# A minibinder against an archaeal PepSY domain

The starting design was a helical minibinder of 68 residues, modelled against the strands and loops of a PepSY domain-containing protein from Archaea.

Target: MPKLNVKDVSLIVREYFDEIKKSKFIFDIISVELEEDEEVWSVECEITNVFEEEPRQYEIMVDDETGDILNVCETTI

Starting design: SRSIAEEIYGMSAEELLRVLRRNGMPDISYEEALLLFVPNPGSEEARRQQRRLAKRVHRVLKAARAAA

Computed backbone of the complex, before any changes:
Amino acid sequence: MPKLNVKDVSLIVREYFDEIKKSKFIFDIISVELEEDEEVWSVECEITNVFEEEPRQYEIMVDDETGDILNVCETTI
Amino acid sequence: SRSIAEEIYGMSAEELLRVLRRNGMPDISYEEALLLFVPNPGSEEARRQQRRLAKRVHRVLKAARAAA
């Protein structure tokens, strides 16, 4: 049974970007999926810096047990 | 303090490998470490392996950081 829900995970990922980005940005969730066997959330999202019009996409893995971010990869095409 | 994920994201595979080998994963190969940096691995098996590796790596780095 998962310990987090979609809202929890979305907030965790948003707060991660709040910490590392120093300028205003638009945050859009593309998908949020729980991989039950590994107990890991896979979050795809898109970040648009308000001064740059080119969005960047990321995949972020969140541990369901601790809420810690396990990995971050830029997936922009 | 910064999250462990930011440290992993900011390291080269070689840097990560040295840290992991020193801190509890002495047998990790270069190819295994590279899996953490592959965006959207092509197969379901590779994605599953990546998630499991990410959890192991996170635990090792978190424990190493707590000991320092």

Binder helix 4 supplied most of the interface, presenting basic side chains to an acidic surface. Its Arg47 formed a salt bridge with target Glu59, and its Arg51 paired with target Glu35 and Glu38. Further along, binder His58 and Lys62 both met target Asp68. Outside this helix, binder Leu36 made a backbone hydrogen bond to target Asn71.

All structures and binding outcomes described here came from computation, not measurement. Each mutant was made from, and compared with, the current lead, initially the starting design.

## Helix 4 and the acidic surface

The first mutant changed binder Glu6 to Tyr, Arg51 to His and Lys55 to Tyr, and was strongly disfavored by the calculation. No reliable bound arrangement emerged. Glu6, in helix 1, had made no lasting contact, whereas Arg51 and Lys55 had formed salt bridges, the latter with target Asp63. Lost charge pairing was a plausible cause, although the edits could not be separated.

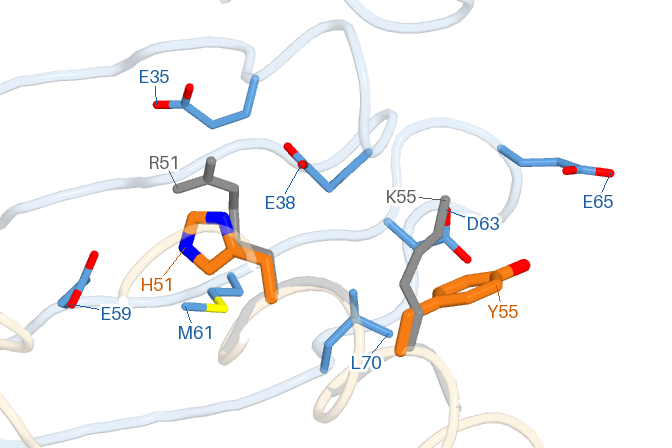
Arg51 to His and Lys55 to Tyr, overlaid on the earlier pose, with old side chains gray, new ones orange and target residues, including Glu35, Glu38 and Asp63, blue. Only one of the repeated predictions is pictured each time, with dashes for its possible hydrogen bonds; a bond that most other predictions lack is treated as absent in the text.

Changing binder Arg47 to Phe decreased predicted affinity. The salt bridge with target Glu59 gave way to a glancing contact, suggesting that a neutral ring was a poor substitute for a positive charge beside this carboxylate.

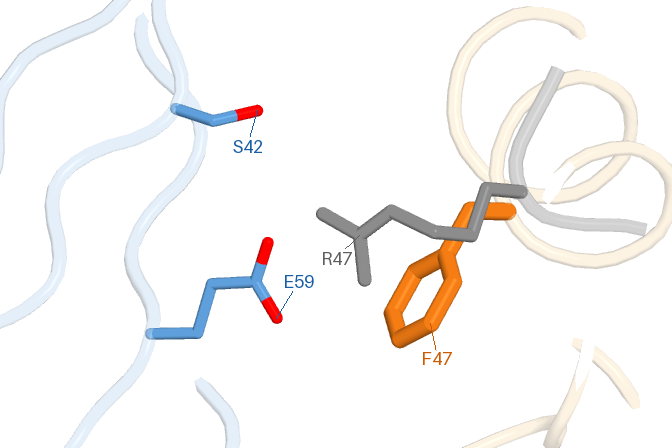
Arg47 to Phe, with target Ser42 and Glu59.

With binder His58 changed to Glu, the design was predicted to bind far more weakly. The histidine had hydrogen-bonded to target Asp68 and rested against target Leu70, while the mutant could not be placed with confidence. Repulsion between the new carboxylate and Asp68 may have contributed.

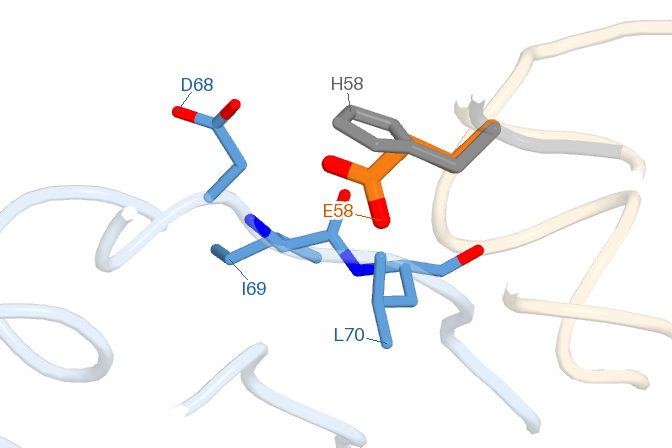
His58 to Glu, overlaid on the earlier pose, with target Asp68, Ile69 and Leu70.

Binder Arg51 to His, now made alone, scored far below the current lead. Arginine had lain across target Val40 and Met61 while pairing with target Glu35 and Glu38, and replacing it was enough to leave the pose uncertain. Histidine, being shorter and mostly uncharged, probably could not do both jobs.

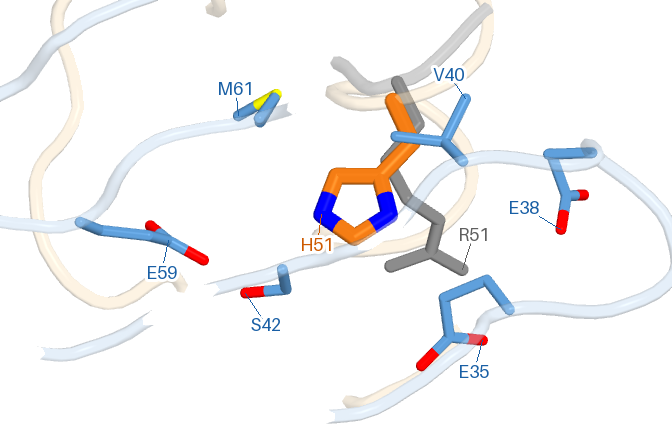
Arg51 to His, with target Glu35, Glu38, Val40 and Met61.

## The loop before helix 4

Binder Asn40 to Arg was predicted to be tolerated, with essentially no change. Asparagine had only grazed target Thr75, whereas arginine packed against it and formed a salt bridge with target Glu44. The cost of desolvating and ordering a flexible side chain may have offset the new pairing. The edit was not carried forward.

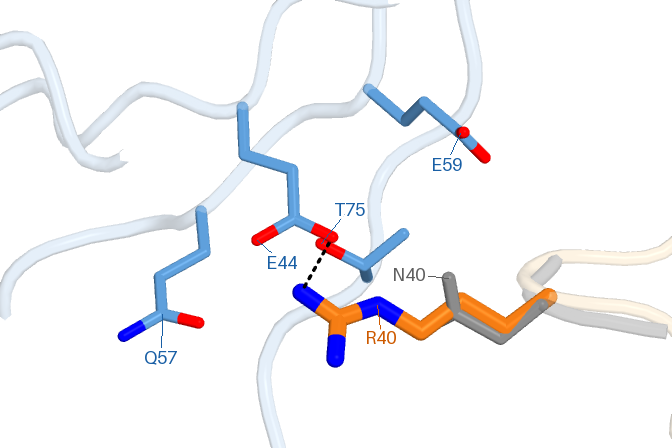
Asn40 to Arg, with target Glu44 and Thr75.

## Around target Met61 and Glu38

Combining binder Gln50 to Tyr, Arg51 to Lys and Lys62 to Arg lowered predicted affinity. Tyr50 kept the contact with target Met61 and added target Asn71, and Arg62 preserved the salt bridge to target Asp68. Lys51 still paired with target Glu35 but lost the bridge to target Glu38 and the packing on target Val40. The binder also shifted, losing its Leu36 backbone hydrogen bond. Conserving charge had not conserved the interface, though no single edit could be blamed.

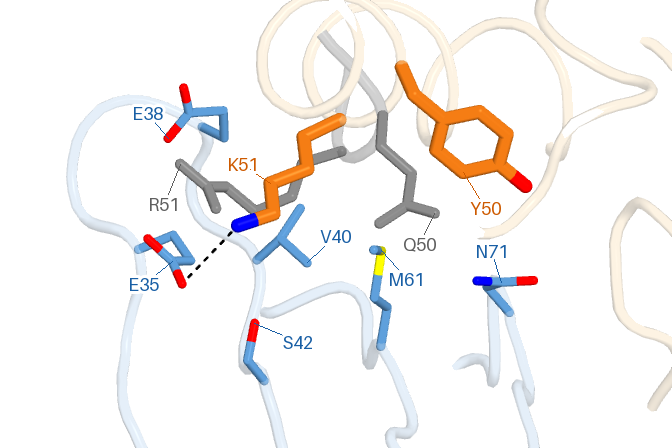
Arg51 to Lys and Gln50 to Tyr, with target Glu35, Glu38, Met61 and Asn71.

Binder Arg48 to Glu, Arg51 to Pro and Arg52 to Phe were together predicted to be severely damaging. These arginines had all contacted target Glu38, and without them there was no dependable pose. The edits put negative charge near an acidic loop and a proline within helix 4, either of which could have compounded the loss of salt bridges.

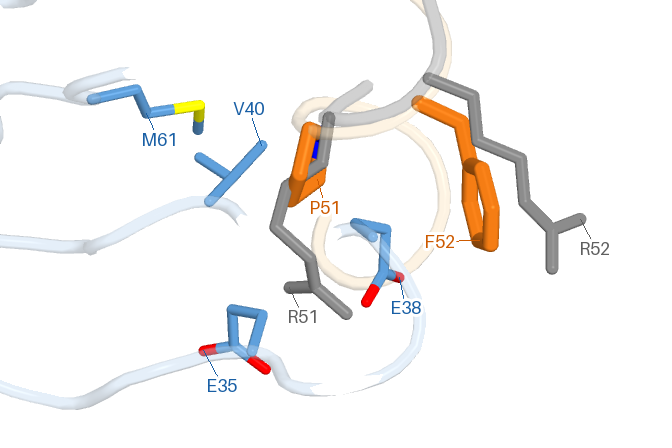
Arg51 to Pro and Arg52 to Phe, with target Glu35, Glu38, Val40 and Met61.

Binder Asn23 to Arg, Pro26 to Arg and Gln50 to Arg were together predicted to be highly advantageous. Arg50 retained the packing on target Met61 and added a salt bridge to target Glu59, while binder Leu36 gained packing on target Asn71. Arg23, in helix 2, and Arg26, in the following loop, made no persistent target contact, just like their predecessors. Arg50 offered the most direct explanation, but extra positive charge at the other sites might also have attracted the acidic target. This mutant became the current lead, with all three edits retained.

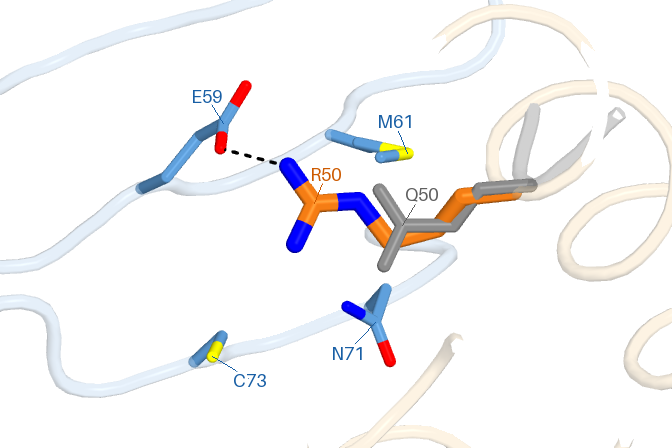
Gln50 to Arg, with target Glu59, Met61, Asn71 and Cys73.

When binder Ala5 went to Leu, Arg48 to Lys and Arg50 to Glu, predicted affinity fell sharply. Glu50 still touched target Met61, but replaced the salt bridge to target Glu59 with a presumably unwelcome like charge. In helix 1, Leu5 lost alanine's packing on target Ile69, and binder Tyr9, Leu36 and Pro39 lost packing too. A new salt bridge from Lys48 to target Asp37 did not compensate.

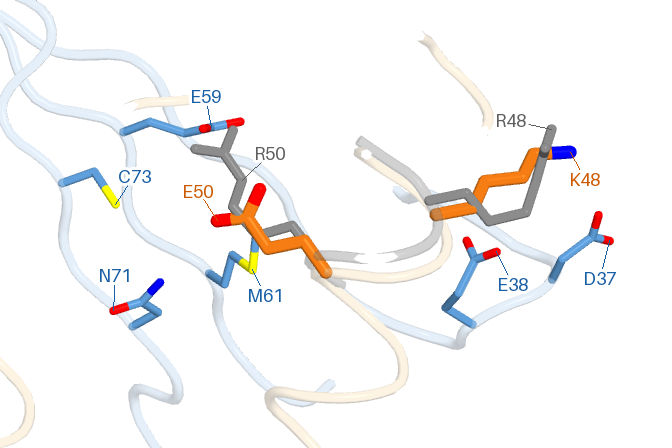
Arg50 to Glu and Arg48 to Lys, with target Asp37, Glu38, Glu59 and Met61.

## Helix 4 and the target's C-terminal region

A mutant carrying binder Pro39 to Val, Arg50 to Gln and His58 to Glu scored far below the current lead. Its placement was unresolved. The loop residue Pro39 had rested on target Cys73 and Thr75, and Arg50 had paired with target Glu59. Since His58 to Glu had been heavily disfavored alone, this result said little about the other edits.

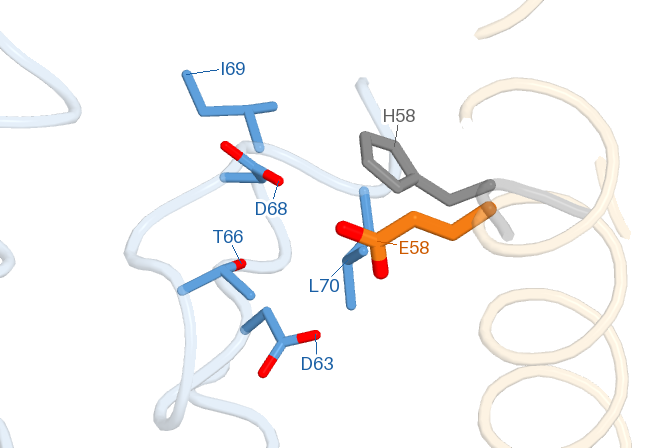
His58 to Glu, overlaid on the earlier pose, with target Asp63, Asp68 and Leu70.

Next, binder Ser1 to Tyr, Asn40 to Tyr and Arg51 to Leu gave a design predicted to bind much more weakly. Position 1 remained without stable contact, while Tyr40 packed on target Thr75 and hydrogen-bonded to the backbone of target Thr76. Leu51 kept arginine's packing partners but lost the salt bridges to target Glu35 and Glu38. Elsewhere, binder Ile4 and Ile8 gained packing as Ala5, Tyr9 and Leu36 lost it. Alongside the earlier mutants, this suggested that packing alone was insufficient at position 51.

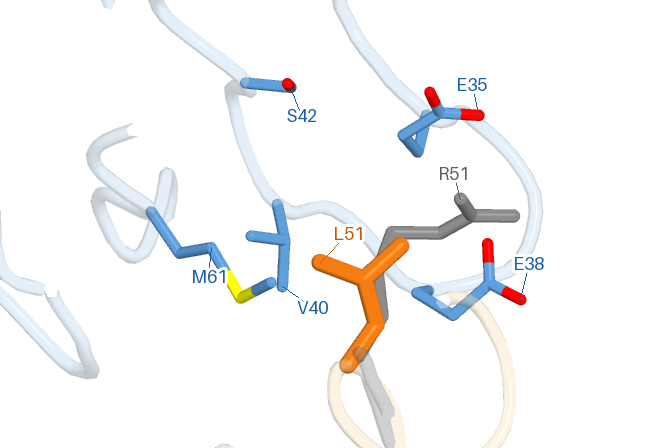
Arg51 to Leu, with target Glu35, Glu38, Val40 and Met61.

The single binder edit His58 to Phe was strongly disfavored by the calculation. Phenylalanine lay against target Asp68 and Leu70, just as histidine did in the current lead, although binder Leu36 lost its packing on target Asn71. A smaller, polar ring may suit the neighborhood of Asp68 better, but the contacts did not explain so large a drop.

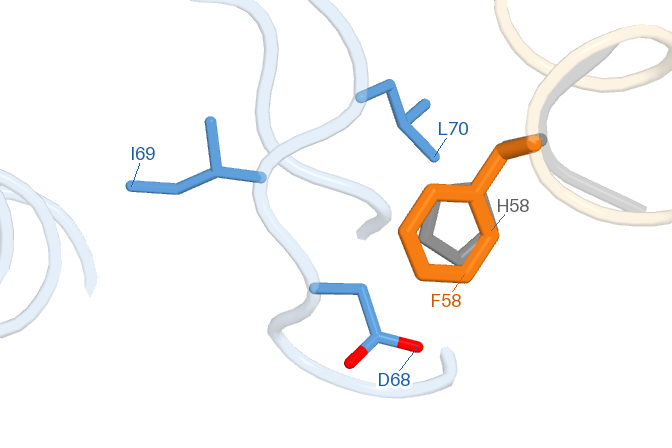
His58 to Phe, with target Asp68, Ile69 and Leu70.

## Helix 1 and the wider interface

With binder Ile8 changed to Lys, the design was predicted to bind more tightly. Isoleucine had made no consistent contact, whereas lysine packed along target Ile69 and Leu70 and hydrogen-bonded to the Ile69 backbone. Binder Ile4 also gained packing on target Phe17, Ile20 and Tyr58, while binder Ala5, Tyr9 and Leu36 gave up packing contacts. The benefit may therefore have come partly from a reseating of helix 1. The edit was kept, making this mutant the current lead.

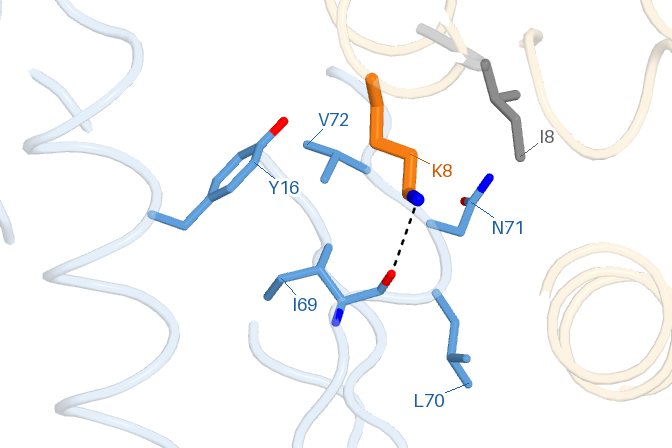
Ile8 to Lys, with the old binder overlaid on the new pose, beside target Tyr16, Ile69 and Leu70.

Changing binder Ala5 to Ile, Asn40 to Ile and Lys55 to Gly greatly decreased predicted affinity. No trustworthy complex was obtained. Ala5 and Asn40 had only brushed the target, but Lys55 had packed on target Val40 and hydrogen-bonded to the backbone of target Glu38. Glycine removes that side chain and tends to destabilize helices, making it the likeliest contributor.

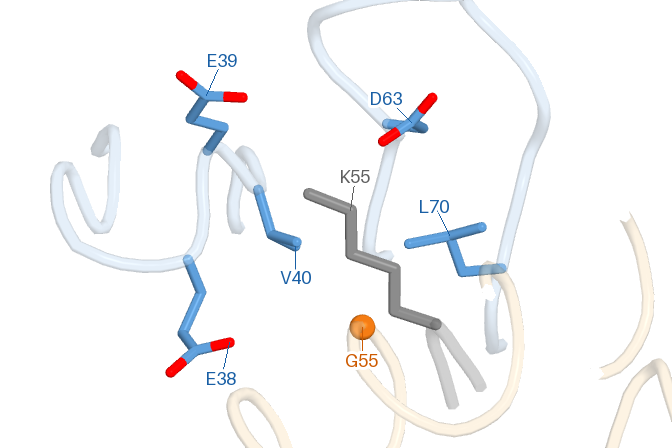
Lys55 to Gly, with target Glu38, Val40 and Asp63.

The combination of binder Ile4 to Ser, Leu36 to Ala and Arg50 to Pro was predicted to be very damaging. Again the binding mode was uncertain. Serine would poorly cover the hydrophobic patch beneath Ile4, and proline would remove the bridge to target Glu59 and could distort helix 4. Alanine could in principle keep the backbone bond from helix 3 to target Asn71, so its role was unclear.

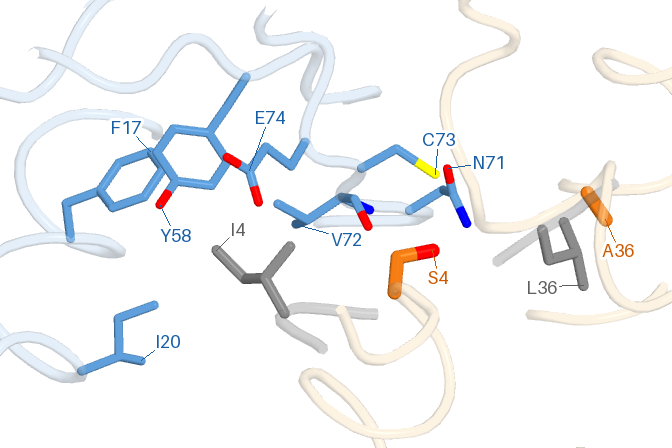
Ile4 to Ser and Leu36 to Ala, overlaid on the earlier pose, with target Phe17, Ile20, Tyr58 and Asn71.

Binder Lys8 to Val, Val38 to Tyr and Arg50 to Asn together scored far below the current lead. Val8 lost the hydrogen bond to target Ile69, Asn50 lost the bridge to target Glu59, and the loop residue Tyr38 lost valine's faint contact with target Cys73. Binder Ile4 no longer packed on target Phe17, Ile20 and Tyr58, consistent with Lys8 having helped to seat it. New contacts from binder Pro39 and Lys55 did not make up the difference.

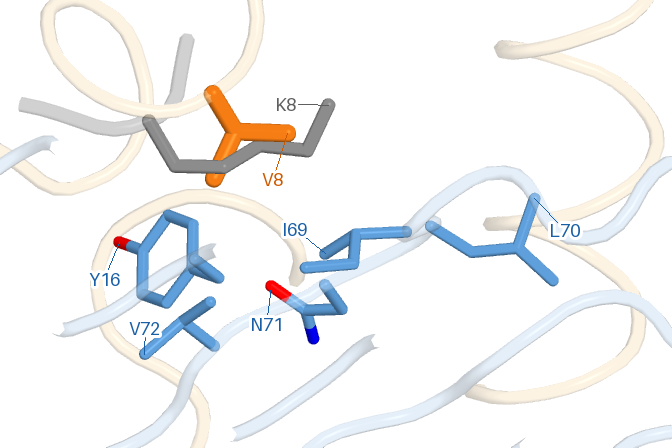
Lys8 to Val, with target Ile69, Leu70 and Val72.

## Helix 4 at target Asp68

Binder Lys62 to His reduced predicted affinity. Lysine had formed a salt bridge with target Asp68, while histidine made no sustained contact, probably because it lacked the reach and charge.

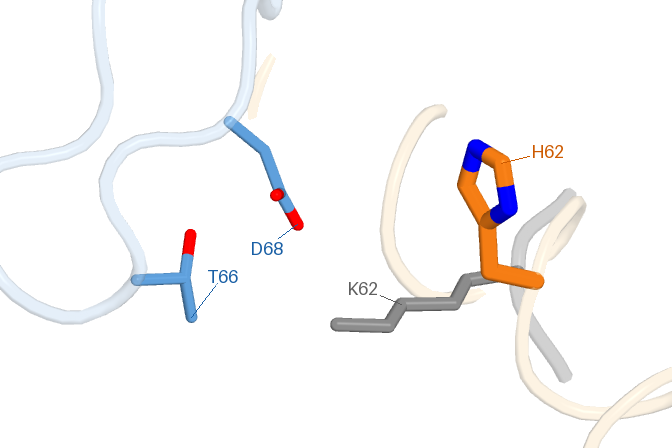
Lys62 to His, with target Thr66 and Asp68.

## The interface as a whole

The best design carried Ile8 to Lys, Asn23 to Arg, Pro26 to Arg and Gln50 to Arg. It was predicted to bind far more tightly than the starting design, with a confidently modelled interface.

Final design: SRSIAEEKYGMSAEELLRVLRRRGMRDISYEEALLLFVPNPGSEEARRQRRRLAKRVHRVLKAARAAA

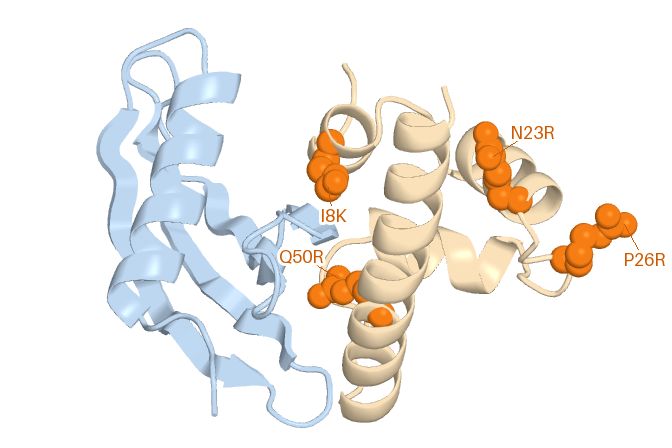
The final complex, with the target pale blue, the binder pale orange and side chains that differ from the start as orange spheres.

Against this target, the predictions favored long, basic side chains on binder helix 4: Arg47 and Arg50 for target Glu59, Arg51 for target Glu35 and Glu38, and Lys62 for target Asp68. Binder Arg52 and Lys55 also engaged target Glu38, though neither was edited alone. At binder position 58, histidine was preferred to both glutamate and phenylalanine.

Beyond that helix, they favored binder Lys8 reaching the backbone of target Ile69. In that arrangement, the binder's hydrophobic Ile4 covered target Phe17, Ile20 and Tyr58, and its Tyr9 and Leu36 hydrogen-bonded to target Asn71.

The predictions argued against acidic residues facing the target's carboxylates and against shortening or neutralizing the basic side chains. Proline and glycine in helix 4 also looked best avoided, although they were tried only alongside other edits.